# A nanobody against a Rhodobacterales DUF3768 protein

The target is a DUF3768 domain-containing protein from Rhodobacterales.

Target sequence: MPIGTSPTDPVPDAARIAAQNDAFRRRMGSVVAGAFHPGGAELHGRVFATAPVAARGRPFVLACLHAVAAVTVFPPEDDPDGLRDFGAMGVEGARVWWKIDLYSDDRLEWGSERPDDPARTYRVLMLLFPEDW

Starting nanobody: QVQLVESGGGLVQPGGSLRLSCVASGFTFSSYYMNWFRQAPGKEREFVAGVDSRSGRTYYADSVKGRFTVSRDDAKNTVYLQMNSLKPEDTGVYYCKRTGLLFGEVLWGQGTQVTVSS

A model of the two together, with the target as the first chain:
């Protein structure tokens, strides 16, 4: 039984989480490309690039966000829970990893107790090189 | 005193196995991602494997997928690296690394030598 939920609450819906992760990462790429609008459900969150990724400069970070938005393949060995929350990609000759973490709010202190509920979930899309991990 | 202490390295023949351990002390182990890196002579330190603090989800460099397994035992403040089907290219010093929120609060161990040679 998840901590912080009522015994009658349903278990978080993995398919819904995955669809929200898709919408979130696509929105982040759209926002960077000069188109900005909320997804179907209001999805709260932000992007965080590690210092080494950010040091490559804003054009590189934007290229990463566009690449993340374009991902359509999630190998089962890299997506064991079906959440579509992680991937590896090549950007301008560098290998970049991305992941989405699900917090209860923007203080990033606690994981979301209802990660399938957008109103109770704050997403962070991380961009990192593997060596940053 | 906050520290990470690796053990379990040694000399092994190609195709052999080793299990590395990293014991943590002085901090709340369960709050941190735990990772293994390695450094071959004349090369930069490279990521090998990691395990998430919350989900226990594991991540691997492409060069070790299917051969290495990372795991953690929060009750023992220990992270493990099971290395199977070892190759000469796996030779190097293996380091345990702790990272926290947003990949900050980095702490490194002193390393343990793994040598794969016929």
């Amino acid at each position: 039984m998840p901590i912080g939920t009522s015994p009658t609450d349903p278990v978080p819906d993995a398919a819904r989480i995955a669809a929200q992760n898709d919408a979130f990462r696509r929105r982040m790429g759209s926002v960077v490309a000069g188109a900005f609008h909320p997804g179907g459900a209001e999805l709260h969150g932000r992007v965080f690039a590690t210092a080494p990724v950010a040091a490559r400069g804003r054009p590189f970070v934007l290229a990463c966000l566009h690449a993340v938005a374009a991902v359509t393949v999630f190998p089962p060995e890299d997506d064991p829970d079906g959440l579509r929350d992680f991937g590896a990609m090549g950007v301008e000759g560098a290998r970049v990893w991305w992941k989405i973490d699900l917090y209860s709010d923007d203080r990033l202190e606690w994981g979301s107790e209802r990660p399938d509920d957008p109103a109770r979930t704050y997403r962070v899309l991380m961009l990192l090189f593997p060596e940053d991990w | 005193q906050v520290q990470l202490v690796e053990s379990g390295g040694g000399l092994v023949q190609p195709g052999g196995s080793l299990r590395l351990s990293c014991v943590a002390s002085g901090f709340t182990f369960s709050s941190y991602y735990m990772n293994w890196f390695r450094q071959a002579p004349g090369k930069e330190r490279e990521f090998v494997a990691g395990v998430d603090s919350r989900s226990g989800r594991t991540y691997y460099a492409d060069s070790v997928k299917g051969r290495f397994t990372v795991s953690r035992d929060d009750a023992k403040n220990t992270v493990y690296l099971q290395m199977n089907s070892l190759k000469p290219e796996d030779t190097g010093v293996y380091y345990c690394k702790r990272t926290g929120l947003l990949f900050g609060e980095v702490l490194w161990g002193q390393g343990t030598q793994v040598t794969v040679s016929s």

Residues are numbered sequentially along each chain, without an antibody scheme. All structures and outcomes here come from computational prediction of the interface, not from measurement.

The nanobody starts out lying across the target's strands and C-terminal residue, W133, which binder N35, F47, Y59, K97, T99 and F103 surround. In CDR1, Y33 hydrogen-bonds to target K99 and D101. In CDR3, L101, L102 and F103 cover a hydrophobic patch that includes target F48, L108 and M126. Binder R57, D62 and K65 form salt bridges with target D85, R95 and D78, respectively.

Each variant is compared with the baseline, the best design so far.

## S31N and F103H

This pair is predicted to strengthen binding and becomes the baseline. Position 31, in CDR1, makes no lasting contact before or after. In CDR3, histidine keeps phenylalanine's contacts with target M126, L128 and W133, gives up T50 and hydrogen-bonds to K99. Binder N35 loses its hydrogen bond to W133. A ring with polar atoms plausibly suits this partly charged site, though neither swap is tested alone.

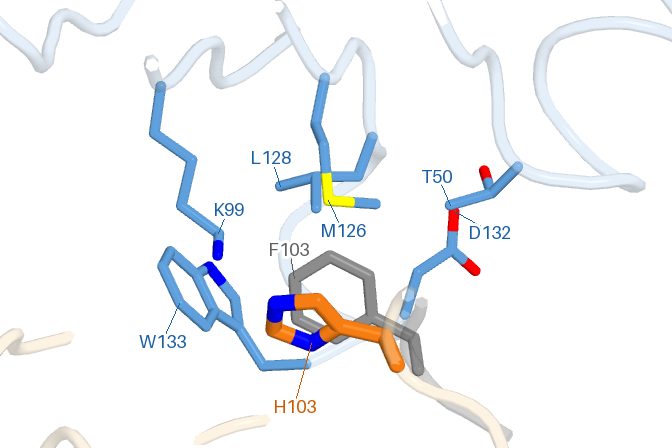
F103H near target K99, M126, L128 and W133, with the old side chain gray, the new one orange and target residues blue. Each close-up shows one of several predicted models, with close polar atoms joined by dashes; the text goes by what most predictions agree on, which may be fewer bonds.

## D52N and L101P

Together these swaps are predicted to improve binding, and both are kept. In CDR2, D52 sits near the like-charged target D101, whereas neutral asparagine hydrogen-bonds to it. Proline at binder 101 retains target Y103 but leaves L108. Binder F37 also gains contact with target W133, and R54 with W110. Charge relief, a stiffer CDR3 or both could be responsible.

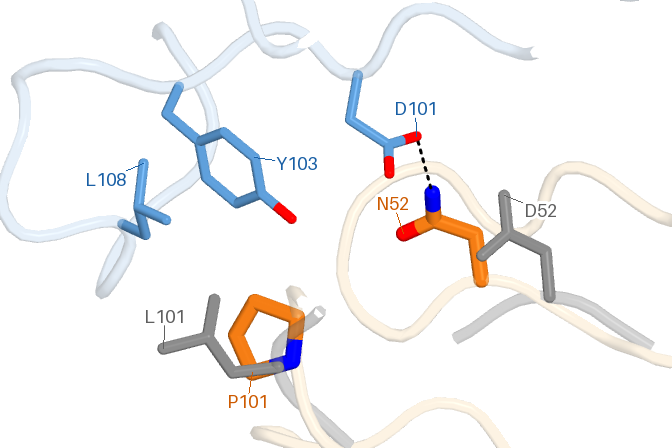
D52N and L101P near target D101, Y103 and L108.

## P101L and H103F

Restoring both original CDR3 residues is predicted to weaken binding sharply. Leucine only grazes target Y103 and L108. Phenylalanine regains T50 but cannot make histidine's hydrogen bonds to K99 and the W133 backbone, and binder F37 loses W133. Extra hydrophobicity apparently does not compensate.

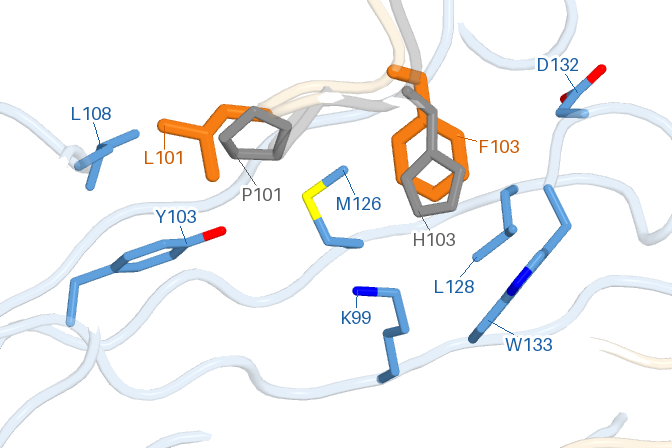
P101L and H103F near target K99, Y103, L108 and W133.

## Y33I and L102P

This variant is predicted to impair binding severely, and no reliable pose emerges. Isoleucine cannot reproduce Y33's hydrogen bonds to target K99 and D101. Proline replaces the leucine resting against target F48 and L108, and may distort CDR3.

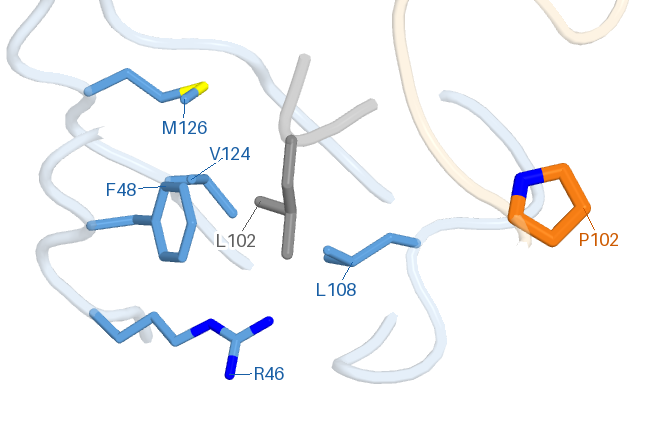
L102P near target F48 and L108, with the variant laid onto the baseline pose.

## Y33H and T99N

These swaps are predicted to weaken binding greatly, leaving the placement uncertain. Histidine is aromatic and polar but may be too short to bridge target K99 and D101 as tyrosine does. Asparagine meanwhile replaces the CDR3 threonine that hydrogen-bonds to the target W133 backbone.

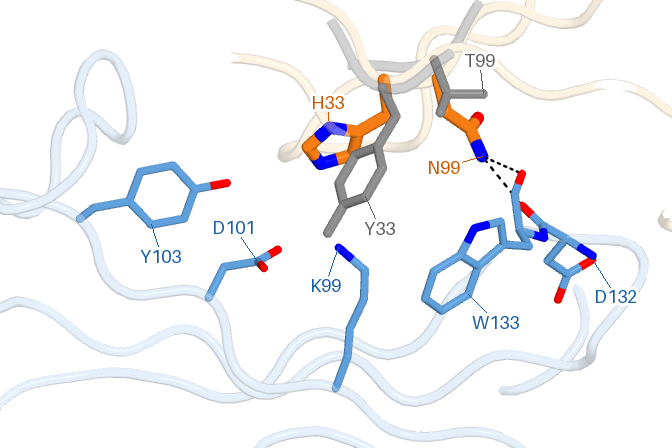
Y33H and T99N near target K99, D101 and W133.

## G50D

Alone, this CDR2 swap is predicted to impair binding badly. Glycine just brushes target W133, and aspartate yields no dependable pose. A likely problem is burying negative charge beside the tryptophan and its terminal carboxylate.

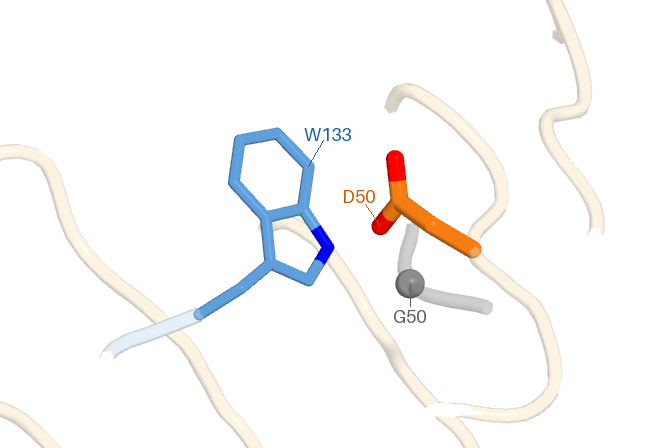
G50D beside target W133.

## G50S

Serine at the same position is predicted to strengthen binding and joins the baseline. It settles against target W133, as do binder K97 and T99. K97 also gains a hydrogen bond to the target E131 backbone, while H103 loses its bond to the W133 backbone. A small, neutral side chain seems to fill the space that glycine leaves.

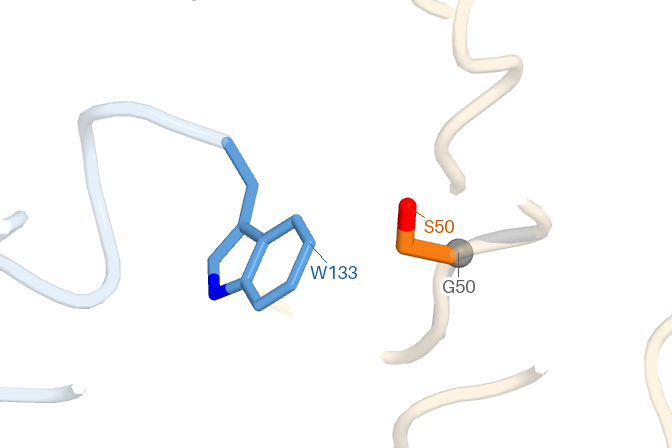
G50S beside target W133.

## Y33W

Enlarging this ring is predicted to weaken binding drastically, with no convincing pose. Tyrosine lies against target K99 and W133 and hydrogen-bonds to K99 and D101. Tryptophan is bulkier and lacks the hydroxyl, so this isolated swap suggests that aromatic character is not enough.

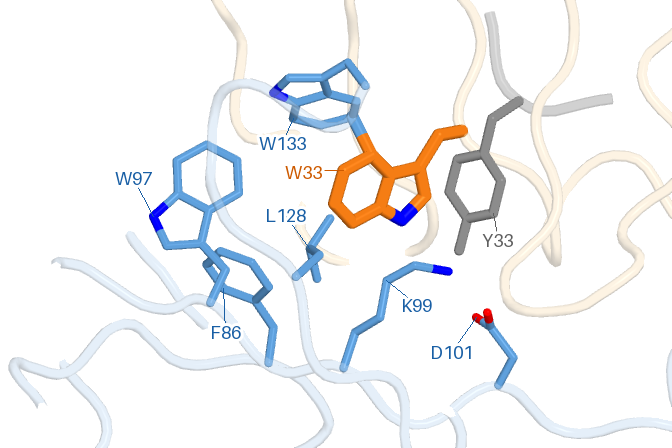
Y33W near target K99, D101 and W133.

## N35S and L102N

The combination is predicted to impair binding heavily. In CDR1, the shorter serine hardly reaches target W133, which N35 contacts. At binder 102, asparagine keeps target F48 but loses L108, putting a polar group on a greasy surface. Either loss could matter.

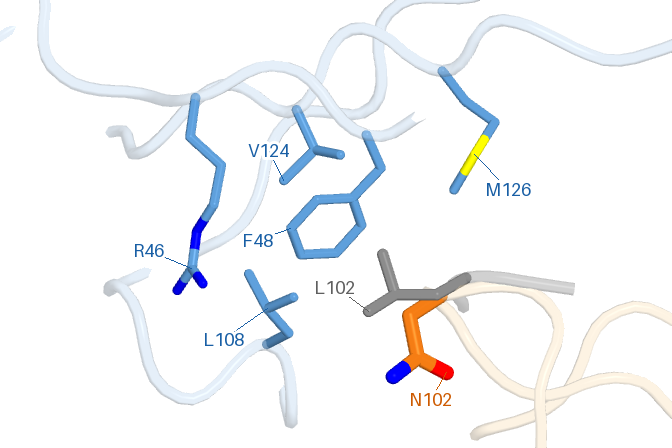
L102N near target F48, L108 and M126.

## Y59S and K97H

This pair is predicted to weaken binding markedly, and the complex cannot be placed with confidence. Serine removes the CDR2 ring that covers target F86, K99 and W133. Histidine, shorter than lysine and usually neutral, probably cannot maintain CDR3's hydrogen bonds to the target E131 and W133 backbone.

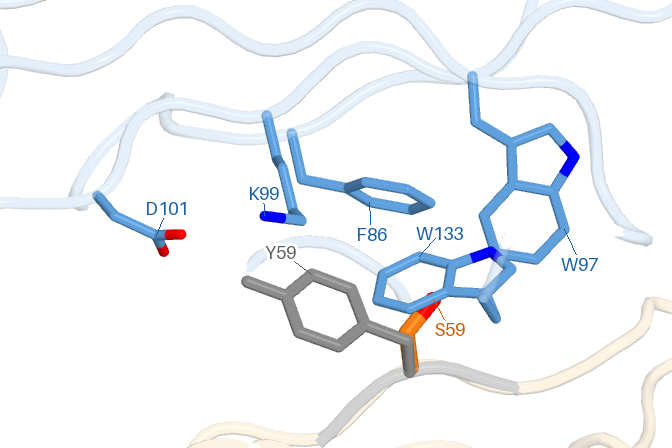
Y59S near target F86, K99 and W133, with the variant laid onto the baseline pose.

## N52A

Alanine is predicted to leave binding essentially unchanged, so N52 stays. The hydrogen bond to target D101 disappears at no evident cost. If D52N helped earlier, removing the negative charge probably mattered more than adding that bond.

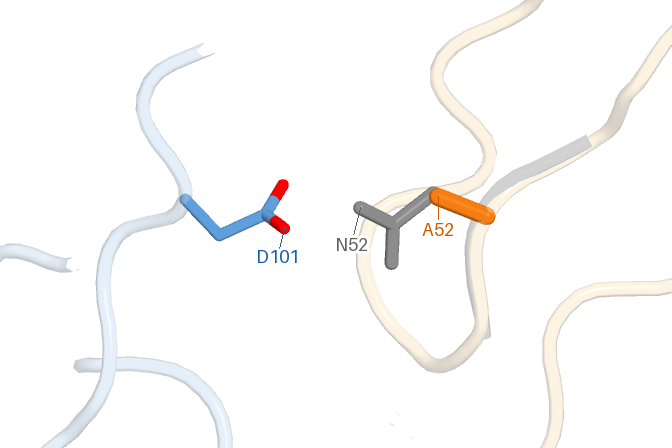
N52A beside target D101.

## R54I

This CDR2 swap is predicted to improve binding and is carried forward. Arginine leans on target W110, whereas isoleucine nestles against target D101, L102, Y103 and G111. A compact hydrophobic side chain appears to fit this surface better than a long, charged one.

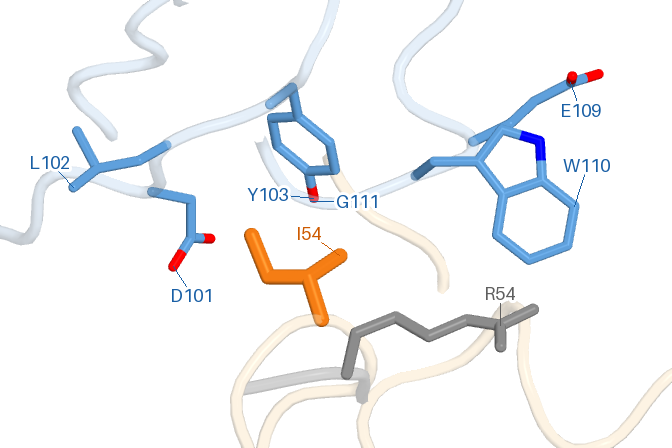
R54I near target D101, L102, Y103, W110 and G111.

## P101T and H103W

These CDR3 swaps are predicted to weaken binding, and the baseline stands. Threonine touches target L108, as the baseline's proline now does. Tryptophan adds target T50 and D132, including a hydrogen bond to the D132 backbone, but loses the bond to K99. Binder K97 also loses its bond to target E131, and binder L102 leaves M126. The larger ring may unsettle its neighbors, or the loop may miss proline's rigidity.

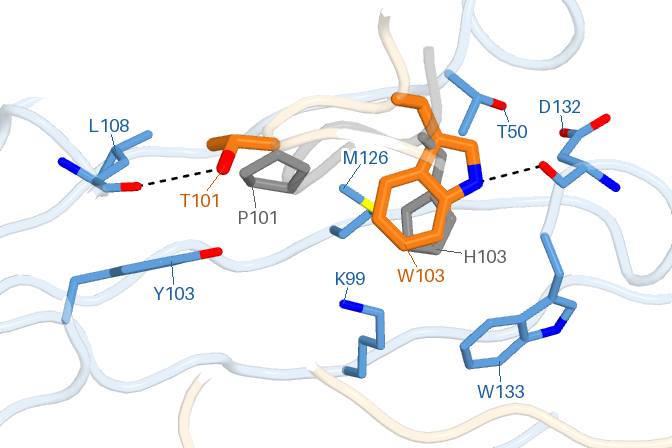
P101T and H103W near target K99, L108, D132 and W133.

## Y33G and T99E

This variant is predicted to impair binding substantially. Glycine abandons all of Y33's contacts. Glutamate at binder 99 trades contact with target W133 for a salt bridge to target K99. The pose shifts, and binder I54, Y59 and K97 each lose an interaction, which the new bridge apparently cannot offset.

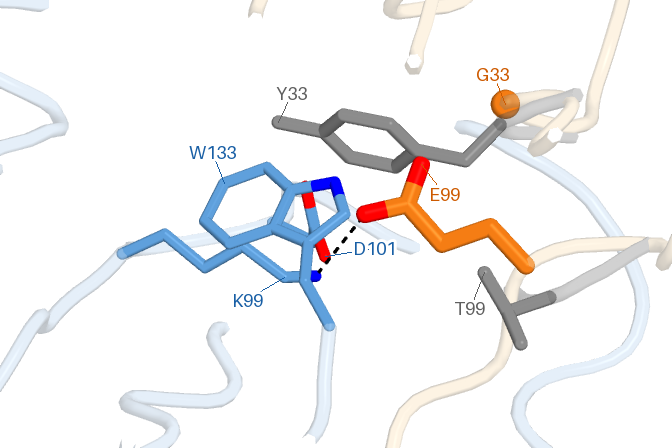
Y33G and T99E near target K99, D101 and W133, with the baseline laid onto the new pose.

## Y33E and S50K

Introducing these charges is predicted to weaken binding severely, and no trustworthy pose results. Glutamate could pair with target K99 but would face the acidic D101. Lysine probably crowds the space that serine fills beside target W133.

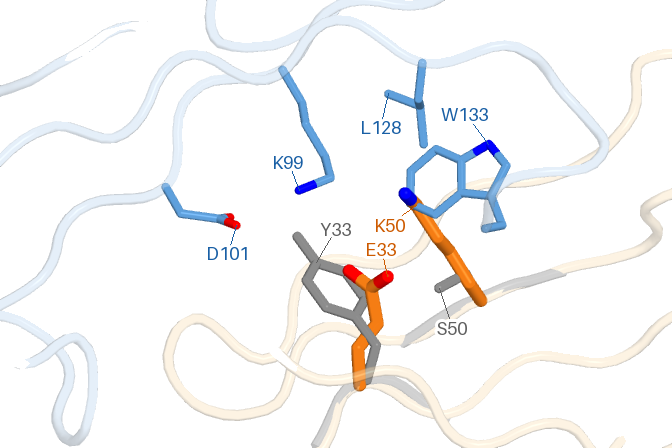
Y33E and S50K near target K99, D101 and W133, with the variant laid onto the baseline pose.

## T99S

Trimming this methyl group is predicted to make little difference to binding, and T99 is retained. Serine only skims target W133, and binder K97 loses its hydrogen bond to the E131 backbone. The contacts do not explain why these losses are tolerated.

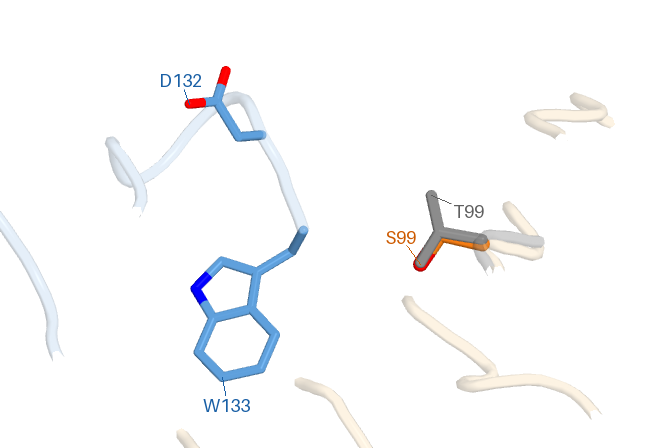
T99S near target D132 and W133.

## The resulting design

The best design carries S31N, G50S, D52N, R54I, L101P and F103H. It has a confidently modelled interface and is predicted to bind far more strongly than the start.

Final sequence: QVQLVESGGGLVQPGGSLRLSCVASGFTFSNYYMNWFRQAPGKEREFVASVNSISGRTYYADSVKGRFTVSRDDAKNTVYLQMNSLKPEDTGVYYCKRTGPLHGEVLWGQGTQVTVSS

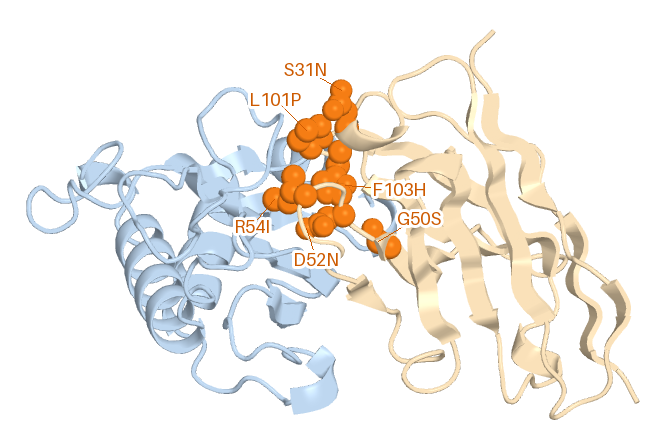
The final complex, with the target pale blue, the binder pale orange and the changed side chains as orange spheres.

## What this target wants

The predictions favor a snug enclosure around target W133, built from binder N35, F37, F47, S50, Y59, K97, T99 and H103. Position 50 prefers small, neutral serine, and position 99 accepts threonine or serine. At target K99 and D101, they favor tyrosine at binder 33, a neutral residue at 52 and hydrophobic isoleucine at 54.

In CDR3, the preferred combination is proline at 101, leucine at 102 over the hydrophobic patch, and histidine at 103 reaching target K99, although the support comes from paired swaps. The salt bridges from binder R57, D62 and K65 persist but are untested.

The predictions argue against replacing Y33, putting charge at position 50, or stripping contacts from N35, Y59, K97 and binder L102, though those last four change only in pairs.